Tuning a minibinder against Legionella RecX

The starting design is an 84-residue helical minibinder that lays its first and third helices against a mostly helical patch of the Legionella regulatory protein RecX. Every structure and binding outcome here is computed, and none has been measured.

Target sequence, possibly a single domain of RecX: MTKAYDCAVRLLARREHGMRELINKLTSKGFFLQESKEAVLKCQELNLQSDERFAESLCHTRFQQGYGPVRIMQELQAKYINKELIAQTLETYQEQWEEQAYLVWQKKFKDANSQLISDIQKQIRFLLYRGFPAEIAAKIVHRYQK

Starting design: DEYKINLADAKILMQAYFEYKGYSKKAFEESFQKAKEIYNRAKKSGKMSEEELSKALEKYLQLLYLKDISPEKALEIFKKMLEQ

Co-folded model of the target and the binder:
Amino acid sequence: MTKAYDCAVRLLARREHGMRELINKLTSKGFFLQESKEAVLKCQELNLQSDERFAESLCHTRFQQGYGPVRIMQELQAKYINKELIAQTLETYQEQWEEQAYLVWQKKFKDANSQLISDIQKQIRFLLYRGFPAEIAAKIVHRYQK
Amino acid sequence: DEYKINLADAKILMQAYFEYKGYSKKAFEESFQKAKEIYNRAKKSGKMSEEELSKALEKYLQLLYLKDISPEKALEIFKKMLEQ
């Protein structure tokens, strides 16, 4: 067992990590790239590291924080999670994205003035920034105009 | 304090609205391109201030979002506001 492997196991004990994320952390700590890759591959073989568990964990955390599927997809892509796994992970919440957007909107803008287009624009931009699709953002904001 | 709507803001709002109403991507692109041409022509003429241009954009977006005016009619009104 190498020192890189021991470091990888300690990092995984604290939380799930993506494969590439973990390799990058090891190299940033001063381990050579090949040594880091070998350590992480061993963790995968022992089921200590899983991109599936990482994707599910990140998605759940961001959903609870009020982020939408576009933002979560972008974060998973930045962690080099394959696109089929990303789609599968986001589909788990498919029927909840619109309700989540409503709850996030309501928490931020409960008494919003809907007569000003600049206020409508700010509300849509906020939901887009949170990572909700444009169609959902427009639907939520339009539905609650007075 | 006073936020001024610009073309980038209009693009975002129009795209979201067109998607919500079920318009095609092509319909959005054509409508935005026409609005952009109208806006840029008025800006280049120098006859309107930045504030006047922004208010015209706000009215155009209001017609679409709050009044549910068709994209074609909203563009017609927008053009009349800027080419007088």
């Amino acid at each position: 067992m190498t020192k890189a492997y021991d470091c990888a196991v300690r990092l995984l004990a604290r939380r799930e990590h993506g494969m590439r994320e973990l390799i990058n952390k090891l190299t940033s700590k001063g381990f050579f790239l090949q040594e880091s890759k070998e350590a992480v591959l061993k963790c995968q073989e022992l089921n200590l590291q899983s991109d599936e568990r990482f994707a599910e964990s990140l998605c759940h955390t961001r959903f609870q924080q009020g982020y939408g599927p576009v933002r979560i997809m972008q974060e998973l892509q930045a962690k080099y999670i394959n696109k089929e796994l990303i789609a599968q992970t986001l589909e788990t919440y498919q029927e909840q994205w619109e309700e989540q957007a409503y709850l996030v909107w309501q928490k931020k803008f409960k008494d919003a003035n809907s007569q000003l287009i600049s206020d409508i624009q700010k509300q849509i931009r906020f939901l887009l920034y949170r990572g909700f699709p444009a169609e959902i953002a427009a639907k939520i904001v339009h539905r609650y105009q007075k | 304090d006073e936020y001024k709507i610009n073309l980038a803001d209009a693009k975002i709002l129009m795209q979201a609205y067109f998607e919500y109403k079920g318009y095609s991507k092509k319909a959005f692109e054509e409508s935005f391109q026409k609005a952009k041409e109208i806006y840029n022509r008025a800006k280049k003429s120098g006859k309107m201030s930045e504030e006047e241009l922004s208010k015209a954009l706000e009215k155009y977006l209001q017609l679409l979002y709050l009044k549910d005016i068709s994209p074609e009619k909203a563009l017609e009104i927008f053009k009349k506001m800027l080419e007088q």

On binder helix 1, Asp9 meets target Gln121 and forms a salt bridge with Arg125, Leu13 touches target Ile117 and Ile124, Ala16 faces target Ala134, and Tyr20 lies across target Ala138, Lys139 and His142. On helix 3, Glu58 and Leu61 contact target Ile117, Tyr65 stretches from the target's Ile117, Ile120 and Ile124 to its His142, and Leu66 rests against target Gln115 and Ile120.

All mutations are in the binder. Each mutant is made from, and compared with, the best design so far: the incumbent.

1. Tyr65Trp is predicted to bind better and becomes the incumbent. Tryptophan keeps the contacts with target Ile120, Ile124 and His142, including a backbone hydrogen bond with the histidine, and trades Ile117 for Ala138. Binder Leu13 also shifts from target Ile117 to Ile120. The broader indole ring probably covers this largely nonpolar surface more fully.

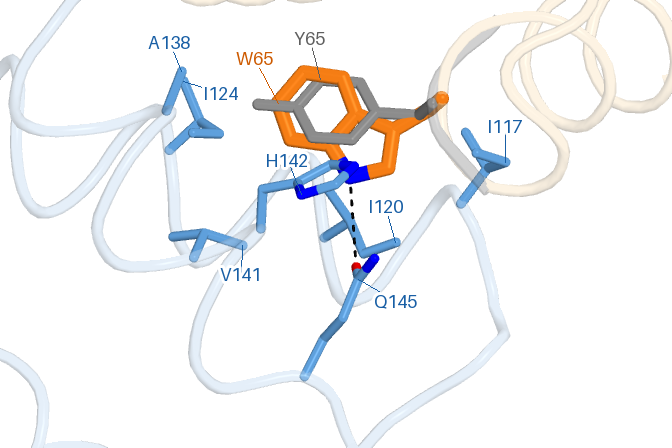
Tyr65Trp beside target Ile120, Ile124, Ala138 and His142, with the old side chain gray, the new one orange and target residues blue. Throughout, dashed lines are the polar contacts of just the one model drawn; a bond that most other predictions lack is treated as absent in the text.

2. Asp9Tyr + Leu13Gln is a far poorer predicted binder, and the incumbent stays. Asp9 had hydrogen-bonded to target Gln121, while Leu13 lay against target Ile120, Gln121 and Ile124. The mutant cannot be placed reliably, so its contacts are unknown, but a polar amide beside isoleucines is a plausible liability.

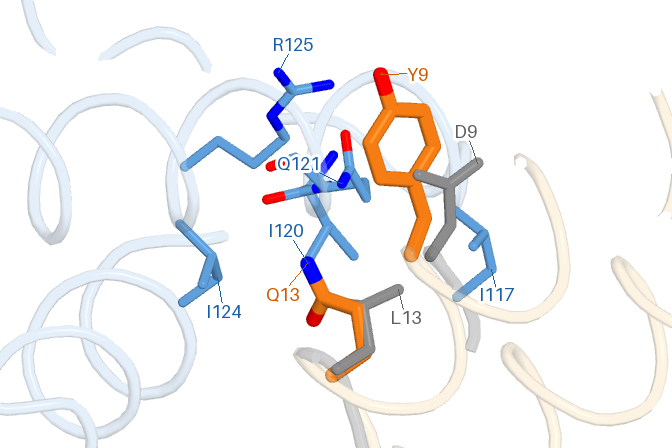
Asp9Tyr + Leu13Gln overlaid on the incumbent's pose, near target Ile120, Gln121, Ile124 and Arg125.

3. With Ala16Gly + Tyr17Thr, the modelled interaction gets much weaker, and the pair is dropped. Ala16 had rested on target Ala134, and Tyr17 only grazed target Ala138 and His142. No dependable complex emerges. Glycine removes the contacting methyl group, and both replacements may destabilize helix 1.

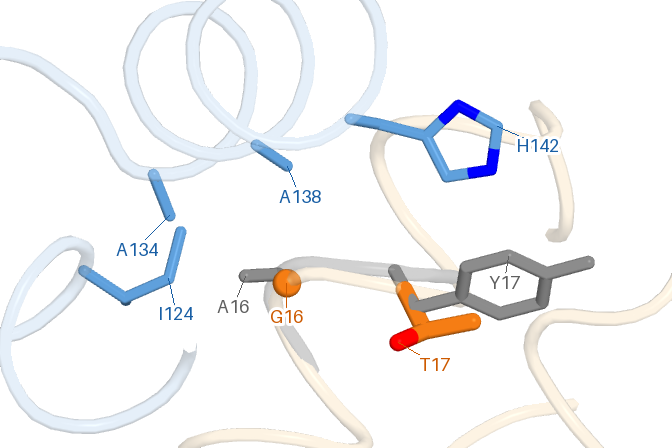
Ala16Gly + Tyr17Thr overlaid on the incumbent's pose, near target Ala134, Ala138 and His142.

4. Asp9Ala + Leu13Gln is predicted to bind far worse and is discarded, its placement uncertain. Alanine cannot reproduce the aspartate's hydrogen bond to target Gln121. Leu13Gln, shared with mutant 2, is a suspect, but both mutants also remove Asp9, so neither isolates the cause.

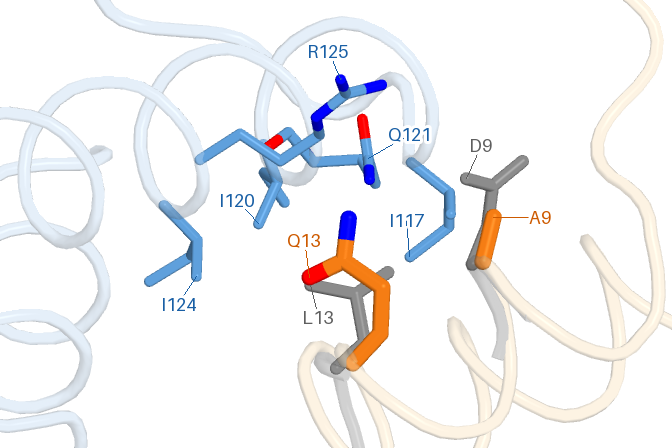
Asp9Ala + Leu13Gln overlaid on the incumbent's pose, near target Ile120, Gln121 and Ile124.

5. Asp9Thr + Trp65Leu greatly weakens the modelled interaction and is set aside without a trustworthy pose. Leucine is hydrophobic but probably too small to span target Ile120 to His142 as tryptophan does. Losing the carboxylate beside target Gln121 may also matter.

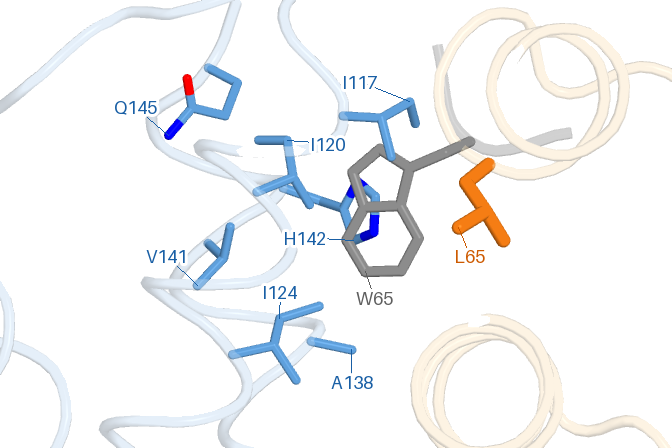
Trp65Leu beside target Ile120, Ile124, Ala138 and His142.

6. Leu61Lys + Asp68Ala makes a much poorer predicted binder, so the incumbent holds. Leu61 had leaned on target Ile117, whereas Asp68, in a loop, only brushed target His142. A charge beside the isoleucine seems the likelier problem, though there is no reliable structure to check.

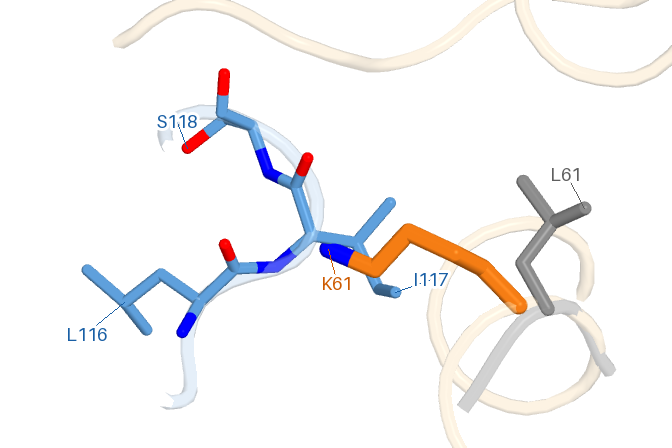
Leu61Lys overlaid on the incumbent's pose, near target Leu116, Ile117 and Ser118.

7. Predicted binding is far worse for Ala16Lys + Leu61Ile, which is not kept and has no clear docking position. Lysine may not fit where alanine met target Ala134, and the branching of isoleucine could disturb the contact with target Ile117.

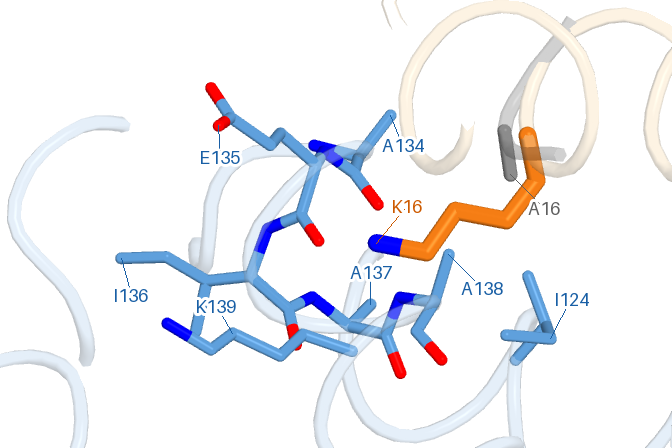
Ala16Lys overlaid on the incumbent's pose, near target Ile124, Ala134 and Ala138.

8. Tyr3Trp leaves predicted binding about the same and is not carried forward. The larger ring settles against target Ser118 and Gln121, which tyrosine only skimmed, but binder Ile5 loses touch with target Ile117. The gain and loss may cancel.

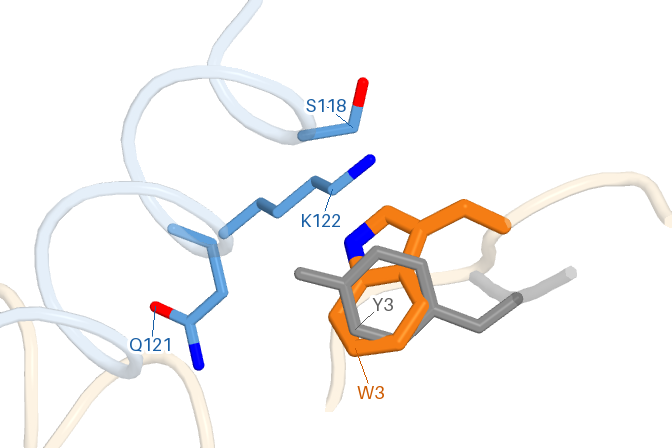
Tyr3Trp beside target Ser118, Gln121 and Lys122.

9. After Glu2Val + Gln62Glu, the modelled interaction is essentially unchanged, and the incumbent remains. Position 2 makes no lasting target contact either way. Glu62 touches target Ile117 as glutamine did, suggesting that this contact does not depend on the amide.

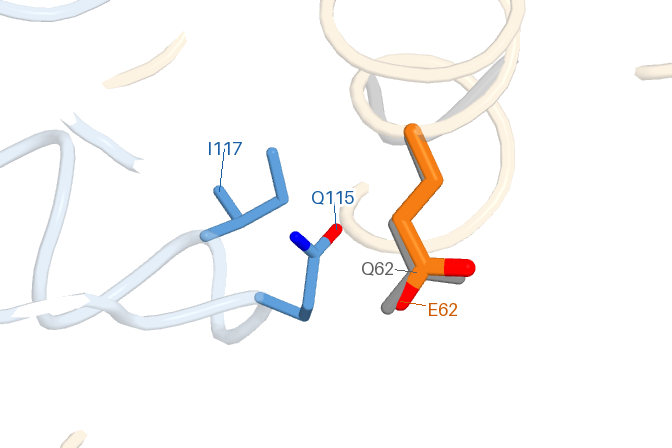
Gln62Glu beside target Gln115 and Ile117.

10. Glu2Pro + Ile5Leu + Leu66His is a better predicted binder, and all three are kept. His66 gives up target Ile120 but hydrogen-bonds to the backbone of target Gln115, which a leucine side chain cannot do. Leu5 keeps target Ile117 and loses Gln121, while Pro2 has no steady partner. Binder Leu13 and Trp65 regain target Ile117, although Leu13 leaves target Ile120 and Ile124 and binder Asp9 loses its hydrogen bond to target Gln121. The His66 bond is an attractive explanation, but it is not tested alone.

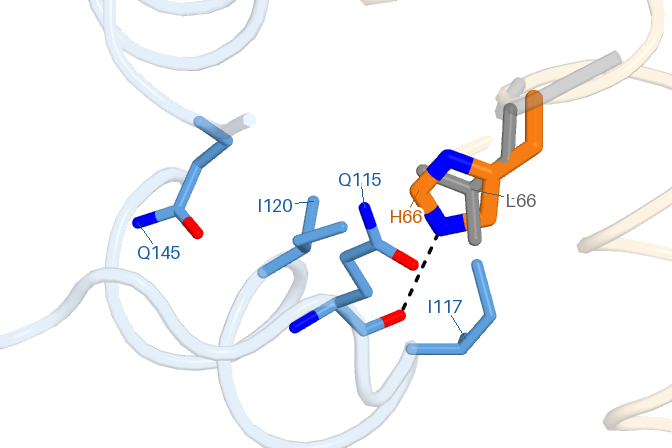
Leu66His beside target Gln115, Ile117 and Ile120.

11. Tyr17Ile + Glu58Leu is predicted to bind much worse and is dropped. In the incumbent, Tyr17 now rests on target His142 and Glu58 on target Ile117, but the mutant has no credible placement. Leucine would seem to suit an isoleucine neighbor, so losing the ring at 17 may be responsible. The contacts cannot settle it.

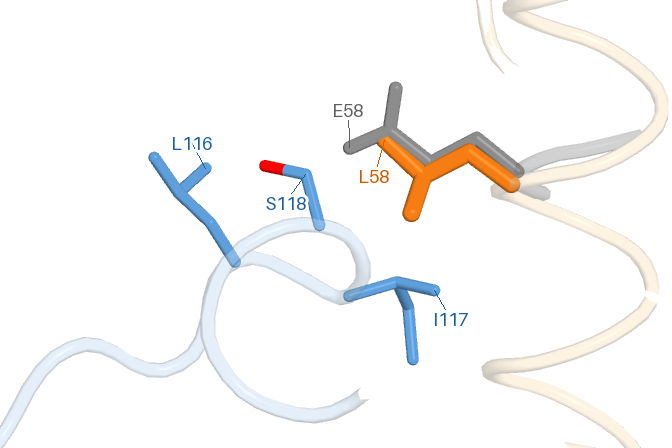
Glu58Leu overlaid on the incumbent's pose, near target Leu116, Ile117 and Ser118.

12. The modelled interaction for Glu19Gln + Tyr20Gln is far weaker, and neither mutation is kept. Glu19 had touched target Glu135, and Tyr20 had covered target Ala138, Lys139 and His142. The new arrangement is unresolved, but a flexible glutamine probably cannot replace that flat aromatic surface.

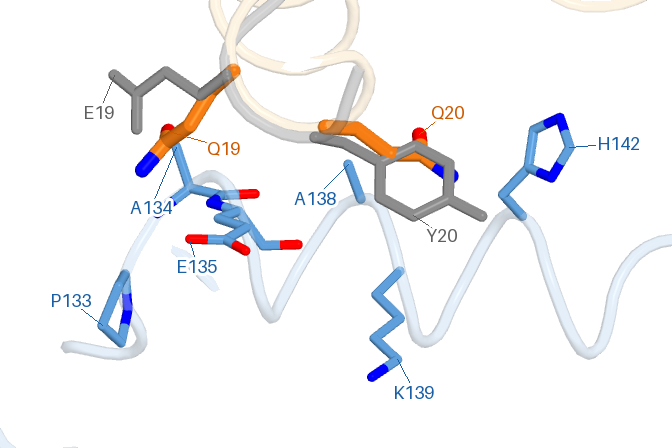
Glu19Gln + Tyr20Gln overlaid on the incumbent's pose, near target Glu135, Ala138, Lys139 and His142.

13. Glu19Ala + Gln62Ala strengthens the modelled interaction and takes over as incumbent. Though smaller, Ala19 still touches target Glu135 and Ala62 target Ile117, while binder Ala16 gains target Ile124. Relief of repulsion between the two glutamates, a closer fit and alanine's preference for helices could all contribute.

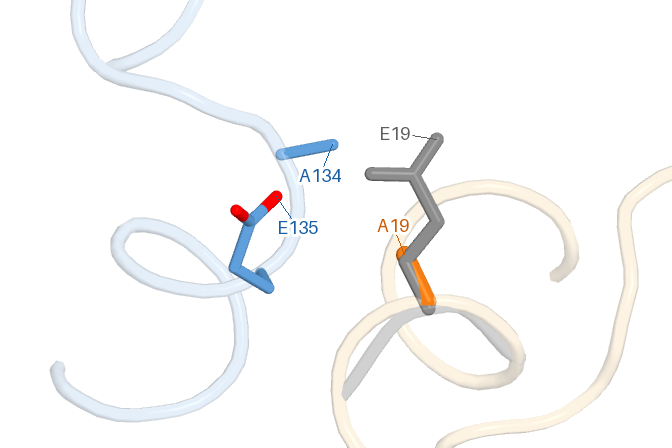
Glu19Ala beside target Ala134 and Glu135.

14. Ala16Trp + Ala62Gln + Trp65Arg is a far poorer predicted binder and is discarded, with no convincing complex. Arginine puts a charge where Trp65 covered target Ile117, Ile120, Ile124, Ala138, Val141 and His142, and Trp16 probably crowds target Ile124 and Ala134. Gln62, present in earlier incumbents, is the least likely culprit.

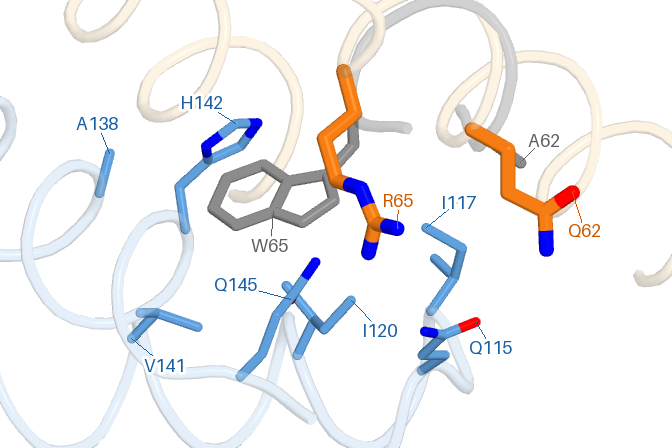
Ala62Gln + Trp65Arg overlaid on the incumbent's pose, near target Ile117, Ile120, Val141 and His142.

15. Tyr17Trp + Ile77Glu is predicted to bind better and becomes the incumbent. Tyr17 had slipped back to glancing contact with target Ala138 and His142, whereas Trp17 sits against His142. The larger ring plausibly reaches the histidine more easily. Position 77, on helix 4, makes no persistent target contact, but an indirect contribution remains possible.

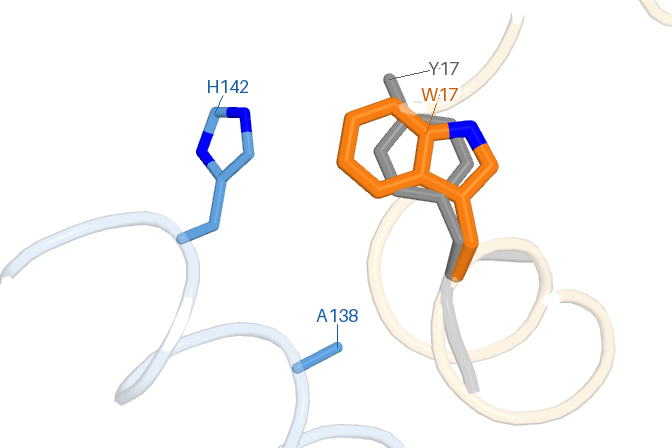
Tyr17Trp beside target Ala138 and His142.

16. With Tyr20Pro, the modelled interaction gets much weaker, and the incumbent stands. The mutant has no settled position on RecX. Proline removes the ring that covered target Ala138, Lys139 and His142, and it lacks the backbone NH that a helix needs, so both lost contact and distortion are plausible.

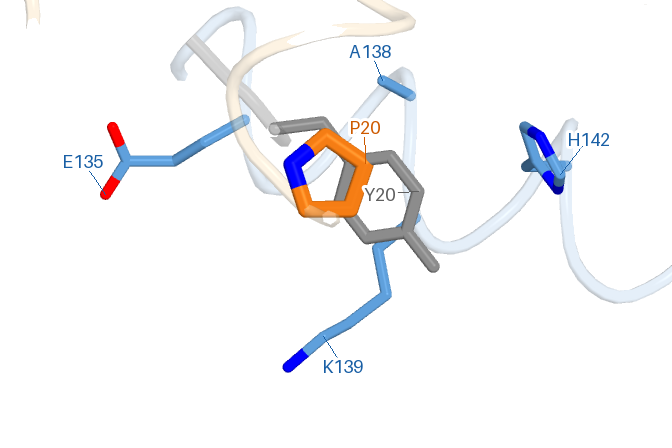
Tyr20Pro beside target Ala138, Lys139 and His142.

The best design overall is mutant 15, which carries Glu2Pro + Ile5Leu + Tyr17Trp + Glu19Ala + Gln62Ala + Tyr65Trp + Leu66His + Ile77Glu. It is predicted to bind far better than the start, and its interface is modelled with confidence.

Final design: DPYKLNLADAKILMQAWFAYKGYSKKAFEESFQKAKEIYNRAKKSGKMSEEELSKALEKYLALLWHKDISPEKALEEFKKMLEQ

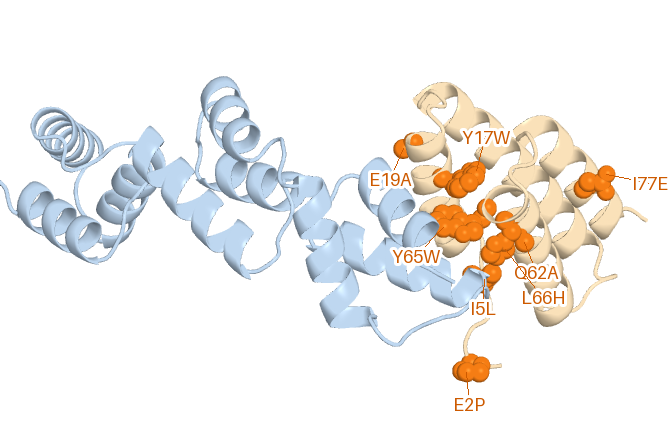
The final complex, with the target pale blue, the binder pale orange and side chains that differ from the start as orange spheres.

Against this face of RecX, the predictions favor broad aromatic side chains over the nonpolar surface running from target Ile117 to His142. Binder Trp65 has the clearest support, as the only gain from a lone mutation, with Trp17 and Tyr20 joining it around target His142. They also favor leucines at binder positions 13 and 61 beside target Ile117, and alanines at 16, 19 and 62, where the chains appear to approach closely. Polar residues have specific partners: binder Asp9 pairs with target Arg125, and binder His66 with the backbone of target Gln115.

The predictions disfavor polar or charged replacements at binder positions 13, 61 and 65, glycine or bulky residues at 16, removal of Asp9, and loss of the rings at 17, 20 or 65. Most of these changes come in combination with others, so the importance of each remains an inference.